# Shaping a minibinder for a methionine-rich surface

How does a small helical protein grip a surface made largely of flexible, oily side chains? This site on a DUF1579 domain-containing protein, from unclassified Armatimonadota, mixes methionines with aromatic rings, a few charges and glycine-containing loops. Methionine can mold itself to many partners, whereas the exposed loop backbone offers hydrogen bonds only to groups that approach at a suitable angle.

Target sequence: MTRRLVAGLMLVAGLVPALNAQESPLAAPPKELDQIKWMVGQWSGTMSSTMGDIKTVMDIQPAMGGHYYQFNSKNTLGDMTVDEVVYLTYDPKMSKFRIWAFASWGGPARTEAGDYKDDKLVTVSDPWEVMGMTMVSRSTLAKAEGDKMEFILEFKEGDNWKKDGGGLLTRTR

Starting minibinder, 64 residues: MSEAEEREKRFFRRFLEVAKKRYPEMIEELEAAKTDEELEAVREKYGPESPMLAAFVNWWRKFR

Computed backbone of the complex, before any changes:
Amino acid sequence: MTRRLVAGLMLVAGLVPALNAQESPLAAPPKELDQIKWMVGQWSGTMSSTMGDIKTVMDIQPAMGGHYYQFNSKNTLGDMTVDEVVYLTYDPKMSKFRIWAFASWGGPARTEAGDYKDDKLVTVSDPWEVMGMTMVSRSTLAKAEGDKMEFILEFKEGDNWKKDGGGLLTRTR
Amino acid sequence: MSEAEEREKRFFRRFLEVAKKRYPEMIEELEAAKTDEELEAVREKYGPESPMLAAFVNWWRKFR
């Protein structure tokens, strides 16, 4: 799926392969991405939330020459399904992992930044609009036993974080 | 209404059906509210349970 979008961008860059001096791109993929390589694969589970149980299927793969991981998820709450595409990389100038997330309800990407520590990726969003309200969220993706990954979603309330949802995803590939 | 607002309204209506089942009392109170002060009272009552419920009340105001 994502490989088709990469091919489209390469066509804009031109078609001179034999004499192209493209052997030295601006940078190699960030080595810090190796820390989260364990996330690559397919995952599924049912997560709790304030609004009820969410059935999630998620595919995580390297993308764009290894410069990113792409997450593709389908999240179902009752009869409502929301697709999300997430791009994750490491920004050496910030010394942070960076996230851009796009959801099927449209609008601009949610952006986040964070750290990987103790087998946990913890990211905090820039302010974003959720149902007409500006919110700041914190997401945790943690390695868990038995080929599982724990997800936790929290929203900032004053100086505190309040859990809205989470659960375990089990590797299916 | 723009295409983006039409899409958002469709998502709101689907979320409303979920909310009616899970929070029927809150939805009844929202339906009965006739003023902005009454809507704010609903948000103050239910919002402390979750920031997402506070957000839902603001969403209600947009598409009620």

All structures and binding effects described here are computed, not measured. Target residues are always marked as such, and all others belong to the binder. Each mutant is made from, and compared with, the working design, meaning the best one so far.

In the starting model, helix 1 lays F11, F15 and V18 across target M51, L77, M80, W105 and M131. R22 and Y23 hydrogen-bond to the backbone of target T50. Helix 3 reaches target K162, while helix 4 covers target V130, M131, M133 and F155.

## Helix 4 and the end of helix 1

What happens with R22K + L53G, in helices 1 and 4? The pair is predicted to weaken binding. Beforehand, R22 bonds to the backbone of target T50 and lies against target M51 and G52, while L53 touches target T50. The mutant cannot be placed reliably, so its contacts are unknown. Lysine has fewer hydrogen-bond donors than arginine, and glycine removes a side chain and loosens a helix, so either change could be responsible.

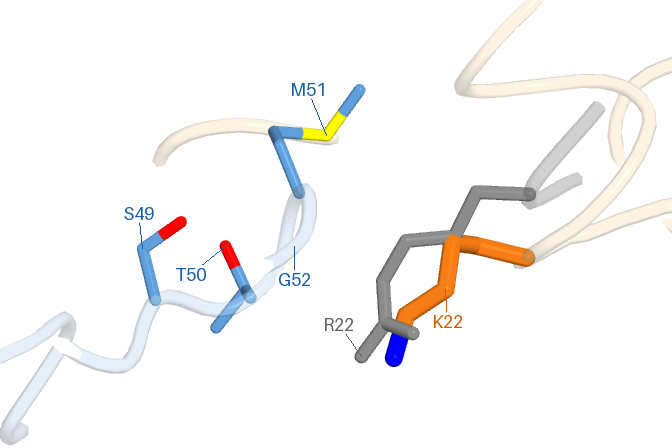
R22K beside target S49, T50, M51 and G52, with the old side chain gray, the new one orange and target residues blue. Each close-up shows one of several predicted models, with close polar atoms joined by dashes; only those that persist from model to model count as bonds in the text.

Does N58T, in helix 4, make a difference? Predicted binding stays about the same, and the working design keeps N58. Asparagine only grazes target M131 and M133, whereas threonine settles against target M133. Its methyl group suits a methionine neighbor, but the closer contact brings no clear benefit.

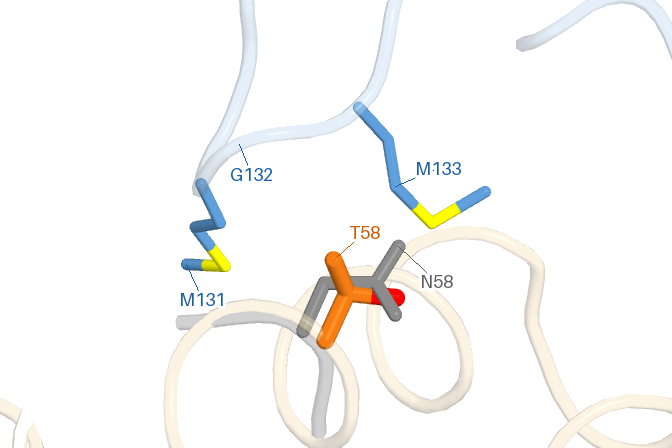
N58T with target M131, G132 and M133.

What about N58D at the same position? This change is expected to weaken binding, and the model finds no dependable arrangement for the complex. Aspartate is nearly the size of asparagine but carries a charge. Since neutral threonine is tolerated, the likely difficulty is a negative charge near target M131 and M133.

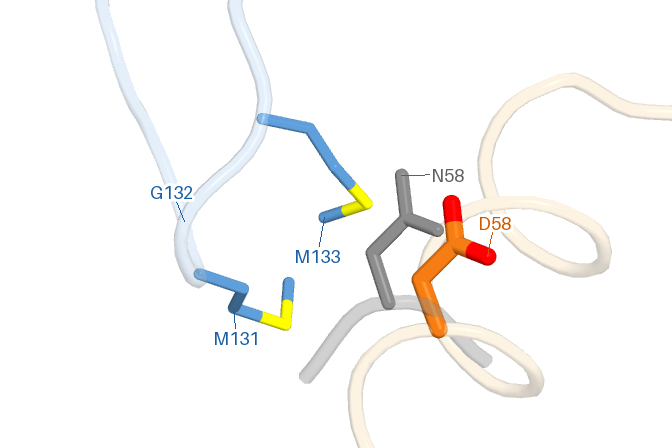
N58D with target M131, G132 and M133.

How does the neighboring change W59A fare? It is predicted to strengthen binding greatly, and this mutant becomes the working design. Alanine still touches target M131, as tryptophan does. Elsewhere, R7 gains contact with target G106 and G107, and E8 with target M131. R22 leaves target G52, P51 leaves target K162, and S50 loses its hydrogen bond to target T50. The bulky ring may have kept the helices from settling around target M131.

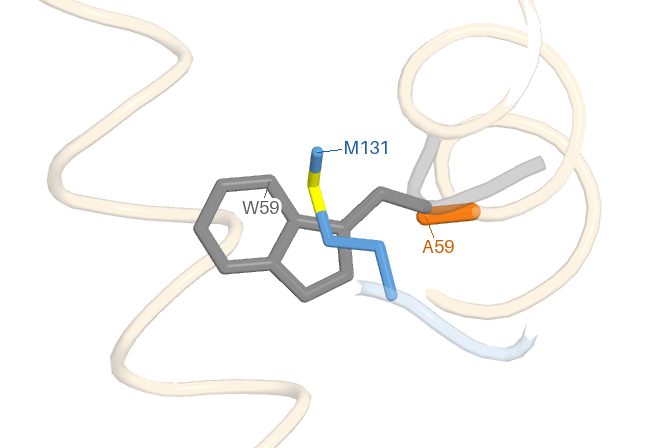
W59A next to target M131.

## Helix 1 and the target loops

What does R14Y do in the middle of helix 1? A large weakening of binding is predicted. In the working design, R14 rests against target M80 and hydrogen-bonds to the backbone of target D79. Tyrosine keeps the first contact but loses the bond, and both F11 and V18 part from target M80. New contacts at E8 and R22 apparently do not compensate. Arginine may suit this spot because it combines a flexible, nonpolar stem with a hydrogen-bonding tip.

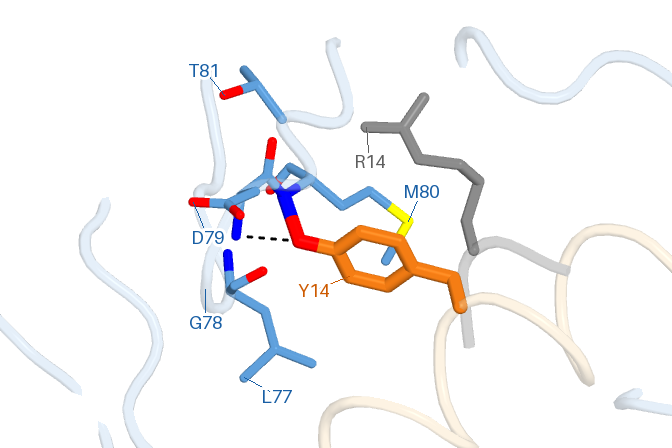
R14Y beside the target stretch from L77 to T81, including D79 and M80.

What follows from E8S + F56L, in helices 1 and 4? Together they are predicted to strengthen binding, and both are carried forward. E8 touches target M131 and bonds to the backbone of target G132, whereas serine only brushes them. Leucine keeps the contact that F56 makes with target M131, and N58 now meets target M133. Smaller side chains may give this loop more room, although neither change can be credited alone.

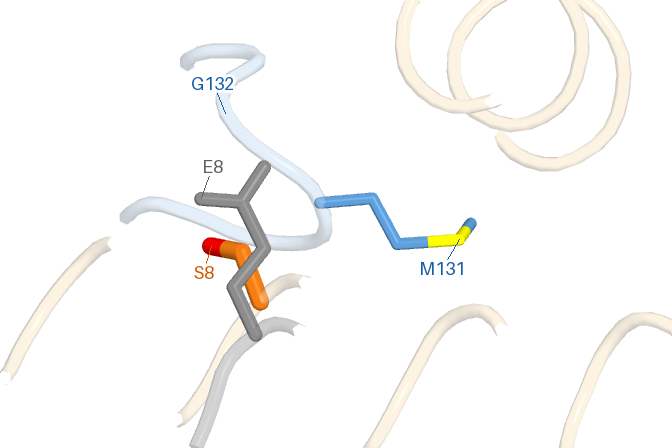
E8S with target M131 and G132.

How does the design respond to R7S + S50A, in helix 1 and the loop before helix 4? Binding is predicted to weaken. R7 lies along target G106 and G107, while serine touches target W105 and G106. A50 stays against target T50 but lacks the hydroxyl with which S50 bonds to target D164. S8 and N58 gain bonds to the backbone of target G132, but F11 loses target V130 and P51 loses target M135. The cost could come from the shorter reach, the missing hydroxyl or both.

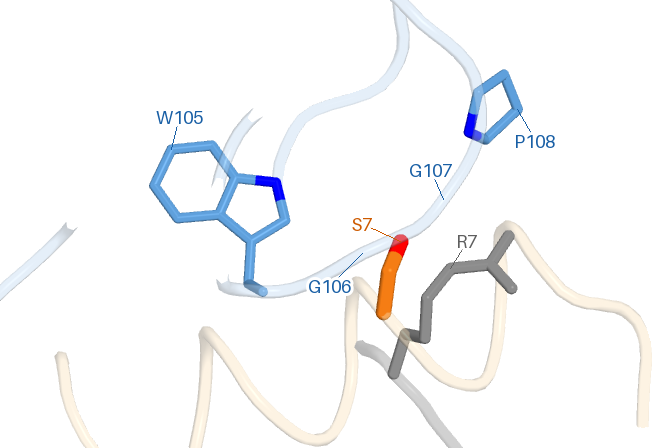
R7S with target W105, G106, G107 and P108.

## Polar edges and the nonpolar center

What is the effect of Y23A + E49D, in the loop after helix 1 and in helix 3? The pair is predicted to weaken binding sharply. Y23 bonds to the backbone of target T50 and leans on target M51, whereas E49 only skims target T50 and K162. No trustworthy placement emerges for the mutant. Losing tyrosine's ring and hydroxyl is a plausible cause, though the shorter acid may also contribute.

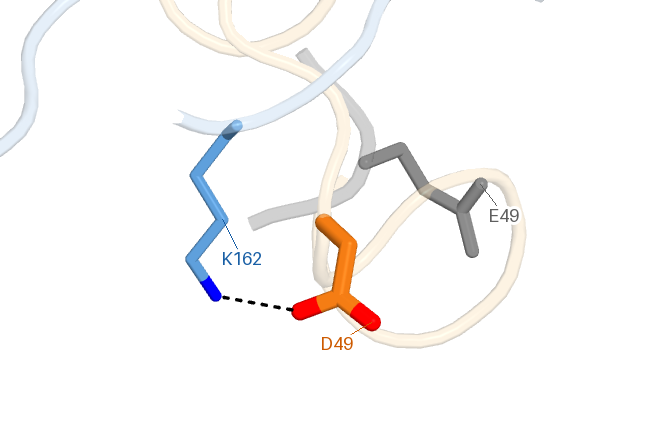
E49D near target K162.

What do two isoleucines, S8I + L53I, bring to helices 1 and 4? They are expected to weaken binding greatly. I8 makes fuller contact with target M131 than serine does, but I53 nearly loses leucine's contact with target M51. Although S50 regains its bond to target T50, R7 leaves target G106 and G107, and F11 leaves target V130. Isoleucine branches close to the backbone, which may disturb the seating of either helix.

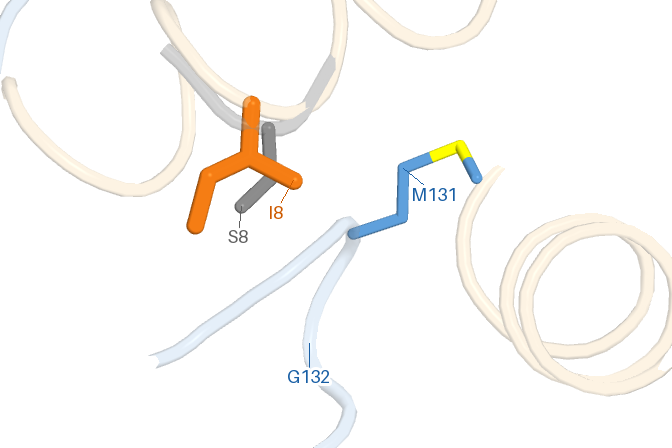
S8I with target M131 and G132.

How does one extra carbon, V18L, affect helix 1? It is predicted to weaken binding. Valine nestles among target M51, L77 and M80, while leucine keeps only the last two. F15 also loses target M80, and L53 loses target M51. The longer side chain seems to shift its neighbors, suggesting that shape matters here as well as oiliness.

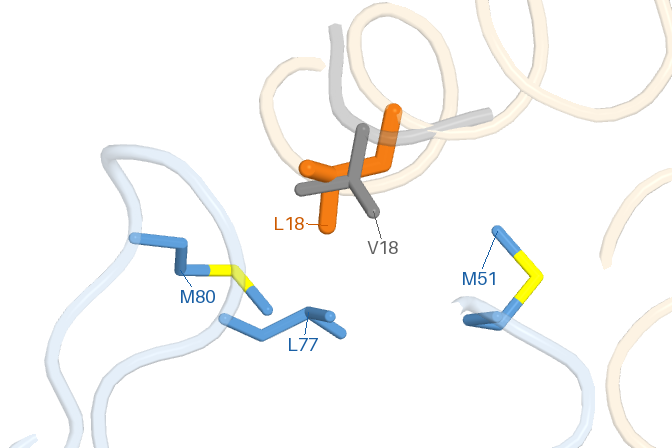
V18L among target M51, L77 and M80.

And S8L + F15I, both in helix 1? Predicted binding weakens greatly, leaving no reliable model of the mutant complex. In the working design, S8 sits at the fringe of target M131 and G132, while F15 spans target M51, M80 and M131. Aromatic rings pair well with methionine sulfur, and isoleucine may fail to bridge that space. Crowding by L8 is also possible.

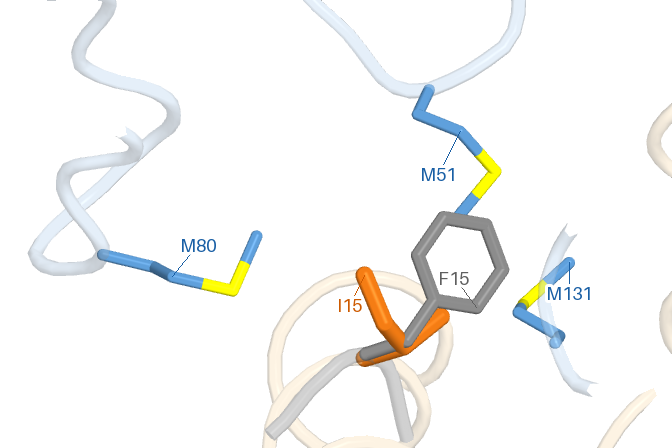
F15I among target M51, M80 and M131.

What comes of Y23N + P51D, in a loop and at the start of helix 4? This mutant is predicted to weaken binding severely, and its position on the target is uncertain. Asparagine may be too short to copy Y23's contacts with target T50 and M51. Aspartate puts a charge where proline meets nonpolar target M135 and F155, near the acidic target E157. The two effects cannot be separated.

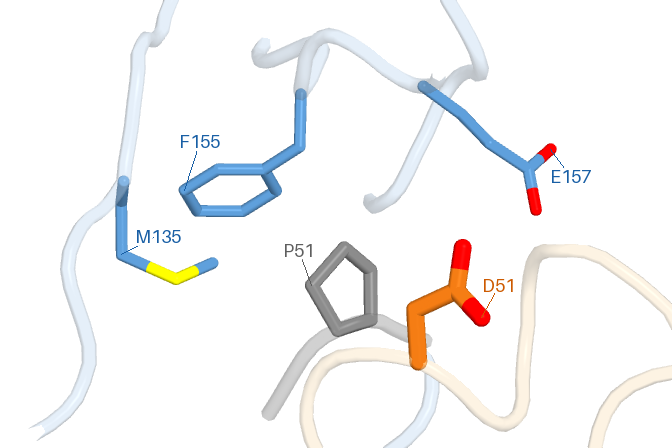
P51D with target M135, F155 and E157.

## Helix 1 around target M131

What does F12L do? Leucine is predicted to weaken binding. It touches target M131 just as phenylalanine does, so the local contact does not explain the result. Farther away, S50 and M52 gain contacts, while F11 loses target V130, F15 loses target M80 and P51 loses target M135. The ring may help position other parts of the binder.

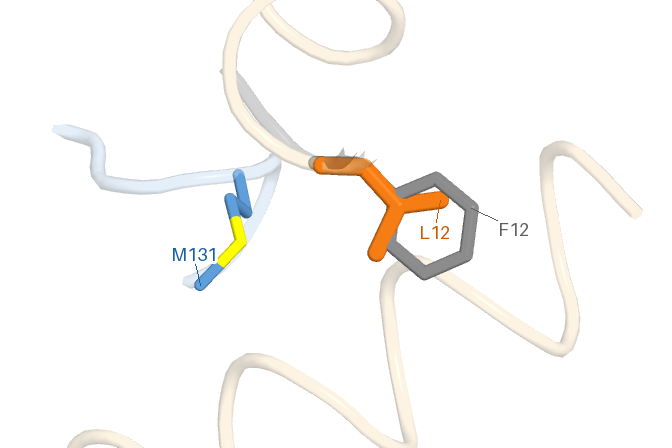
F12L next to target M131.

How does F12M compare with the working design? It leaves predicted binding essentially unchanged, so F12 stays. Methionine makes only marginal contact with target M131, R10 picks up target W105, and S50 slips from target T50. In this setting, flexible methionine may substitute for the ring more readily than branched leucine.

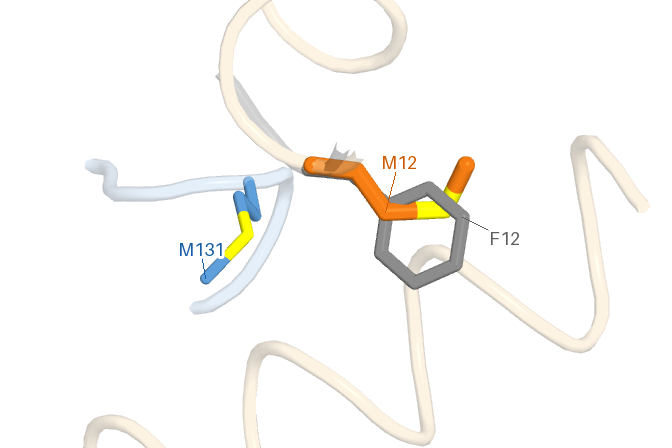
F12M next to target M131.

What happens when F11E + Y23H replaces rings in helix 1 and the following loop? The pair is predicted to strengthen binding and joins the working design. F11 touches target M80, W105, V130 and M131. Glutamate keeps target W105 and M131 and adds a hydrogen bond to the latter's backbone. Histidine preserves tyrosine's bond to the backbone of target T50 but gives up target M51.

Meanwhile, S8 bonds to the backbone of target G132 and F15 extends to target W105 and V130, although helix 4 sheds some methionine contacts. Trading bulk for backbone bonds may explain the gain, but neither change is tested alone.

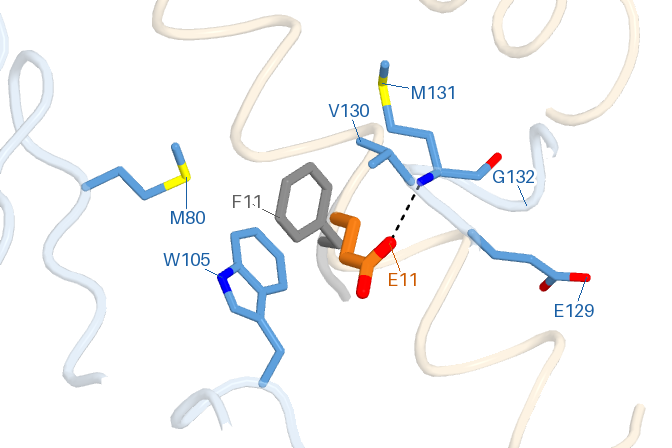
F11E with target M80, W105, E129, V130, M131 and G132.

What does F12M do in this new working design? Here it is predicted to weaken binding greatly. Methionine again only grazes target M131, but now R7 loses target G106 and G107, and S8 loses target M131. Gains at R14, M52 and L53 appear insufficient. With the neighboring F11 ring gone, F12 may matter more for holding helix 1 in place. A change tolerated in one sequence need not be tolerated in another.

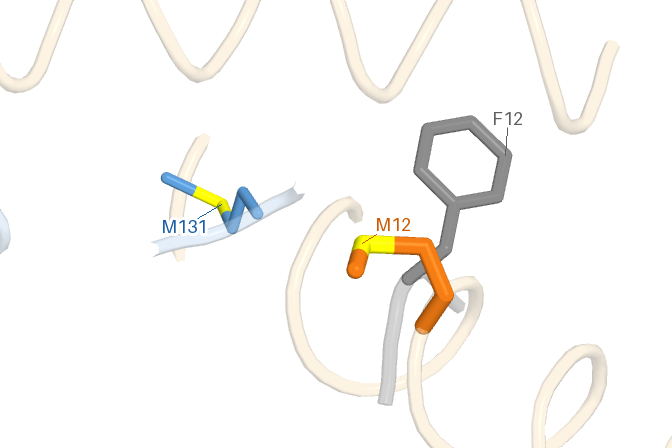
F12M beside target M131, with the old binder laid onto the new pose.

What results from combining F12M + V18L? Binding is predicted to weaken greatly. M12 has little contact with target M131, and the same losses recur at R7 and S8. Position 18 keeps target L77 but exchanges target M51 for target M80, while L53, A54 and A55 gain contacts. The resemblance to F12M alone suggests that leucine does not repair the loss of the ring.

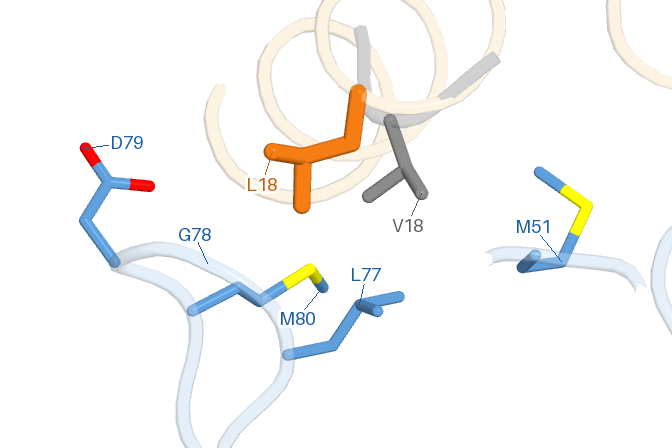
V18L with target M51, L77, G78, D79 and M80.

## The whole interface

The best design overall carries E8S + F11E + Y23H + F56L + W59A. It is predicted to bind far more strongly than the starting design, and its interface is modelled with confidence.

Final sequence: MSEAEERSKREFRRFLEVAKKRHPEMIEELEAAKTDEELEAVREKYGPESPMLAALVNAWRKFR

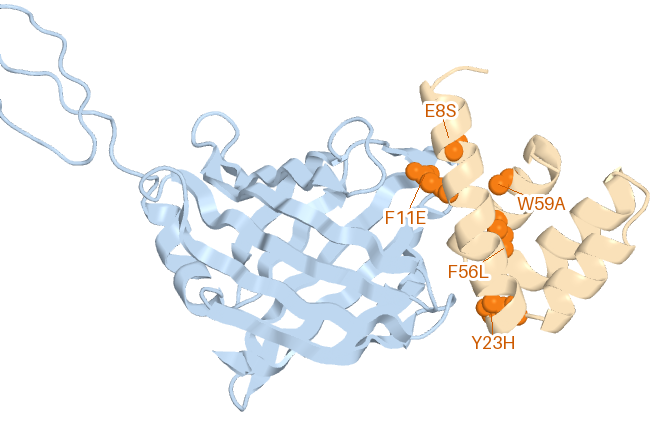
The final complex, with the target pale blue, the binder pale orange and side chains that differ from the start as orange spheres.

The predictions favor surrounding target M131 with side chains of mixed size: aromatic F12 and F15, small A59, and the jointly introduced S8 and L56. F15 also bridges to target M51, M80, W105 and V130, while compact V18 fits target M51 and L77. Nonpolar P51 and M52 cover target F155.

Around this center, the models favor polar groups that reach the target backbone, with S8 bonding to target G132, E11 to target M131 and H23 to target T50. Long arginines at positions 7 and 14 lie against the target W105 loop, with R14 also meeting target M80, and R22 covers target M51 and G52. S50 supplies a hydrogen bond to target T50, and K21 forms a salt bridge with target D79.

The predictions argue against tryptophan at 59, aspartate at 58, tyrosine at 14, leucine at 18 and removing the ring at 12 from the final design. Paired changes suggest, less directly, avoiding large nonpolar residues at 8 and keeping the rings at 15 and 23 and the leucine at 53. On this oily surface, predicted binding depends more on how the side chains fit together than on how much nonpolar bulk they add.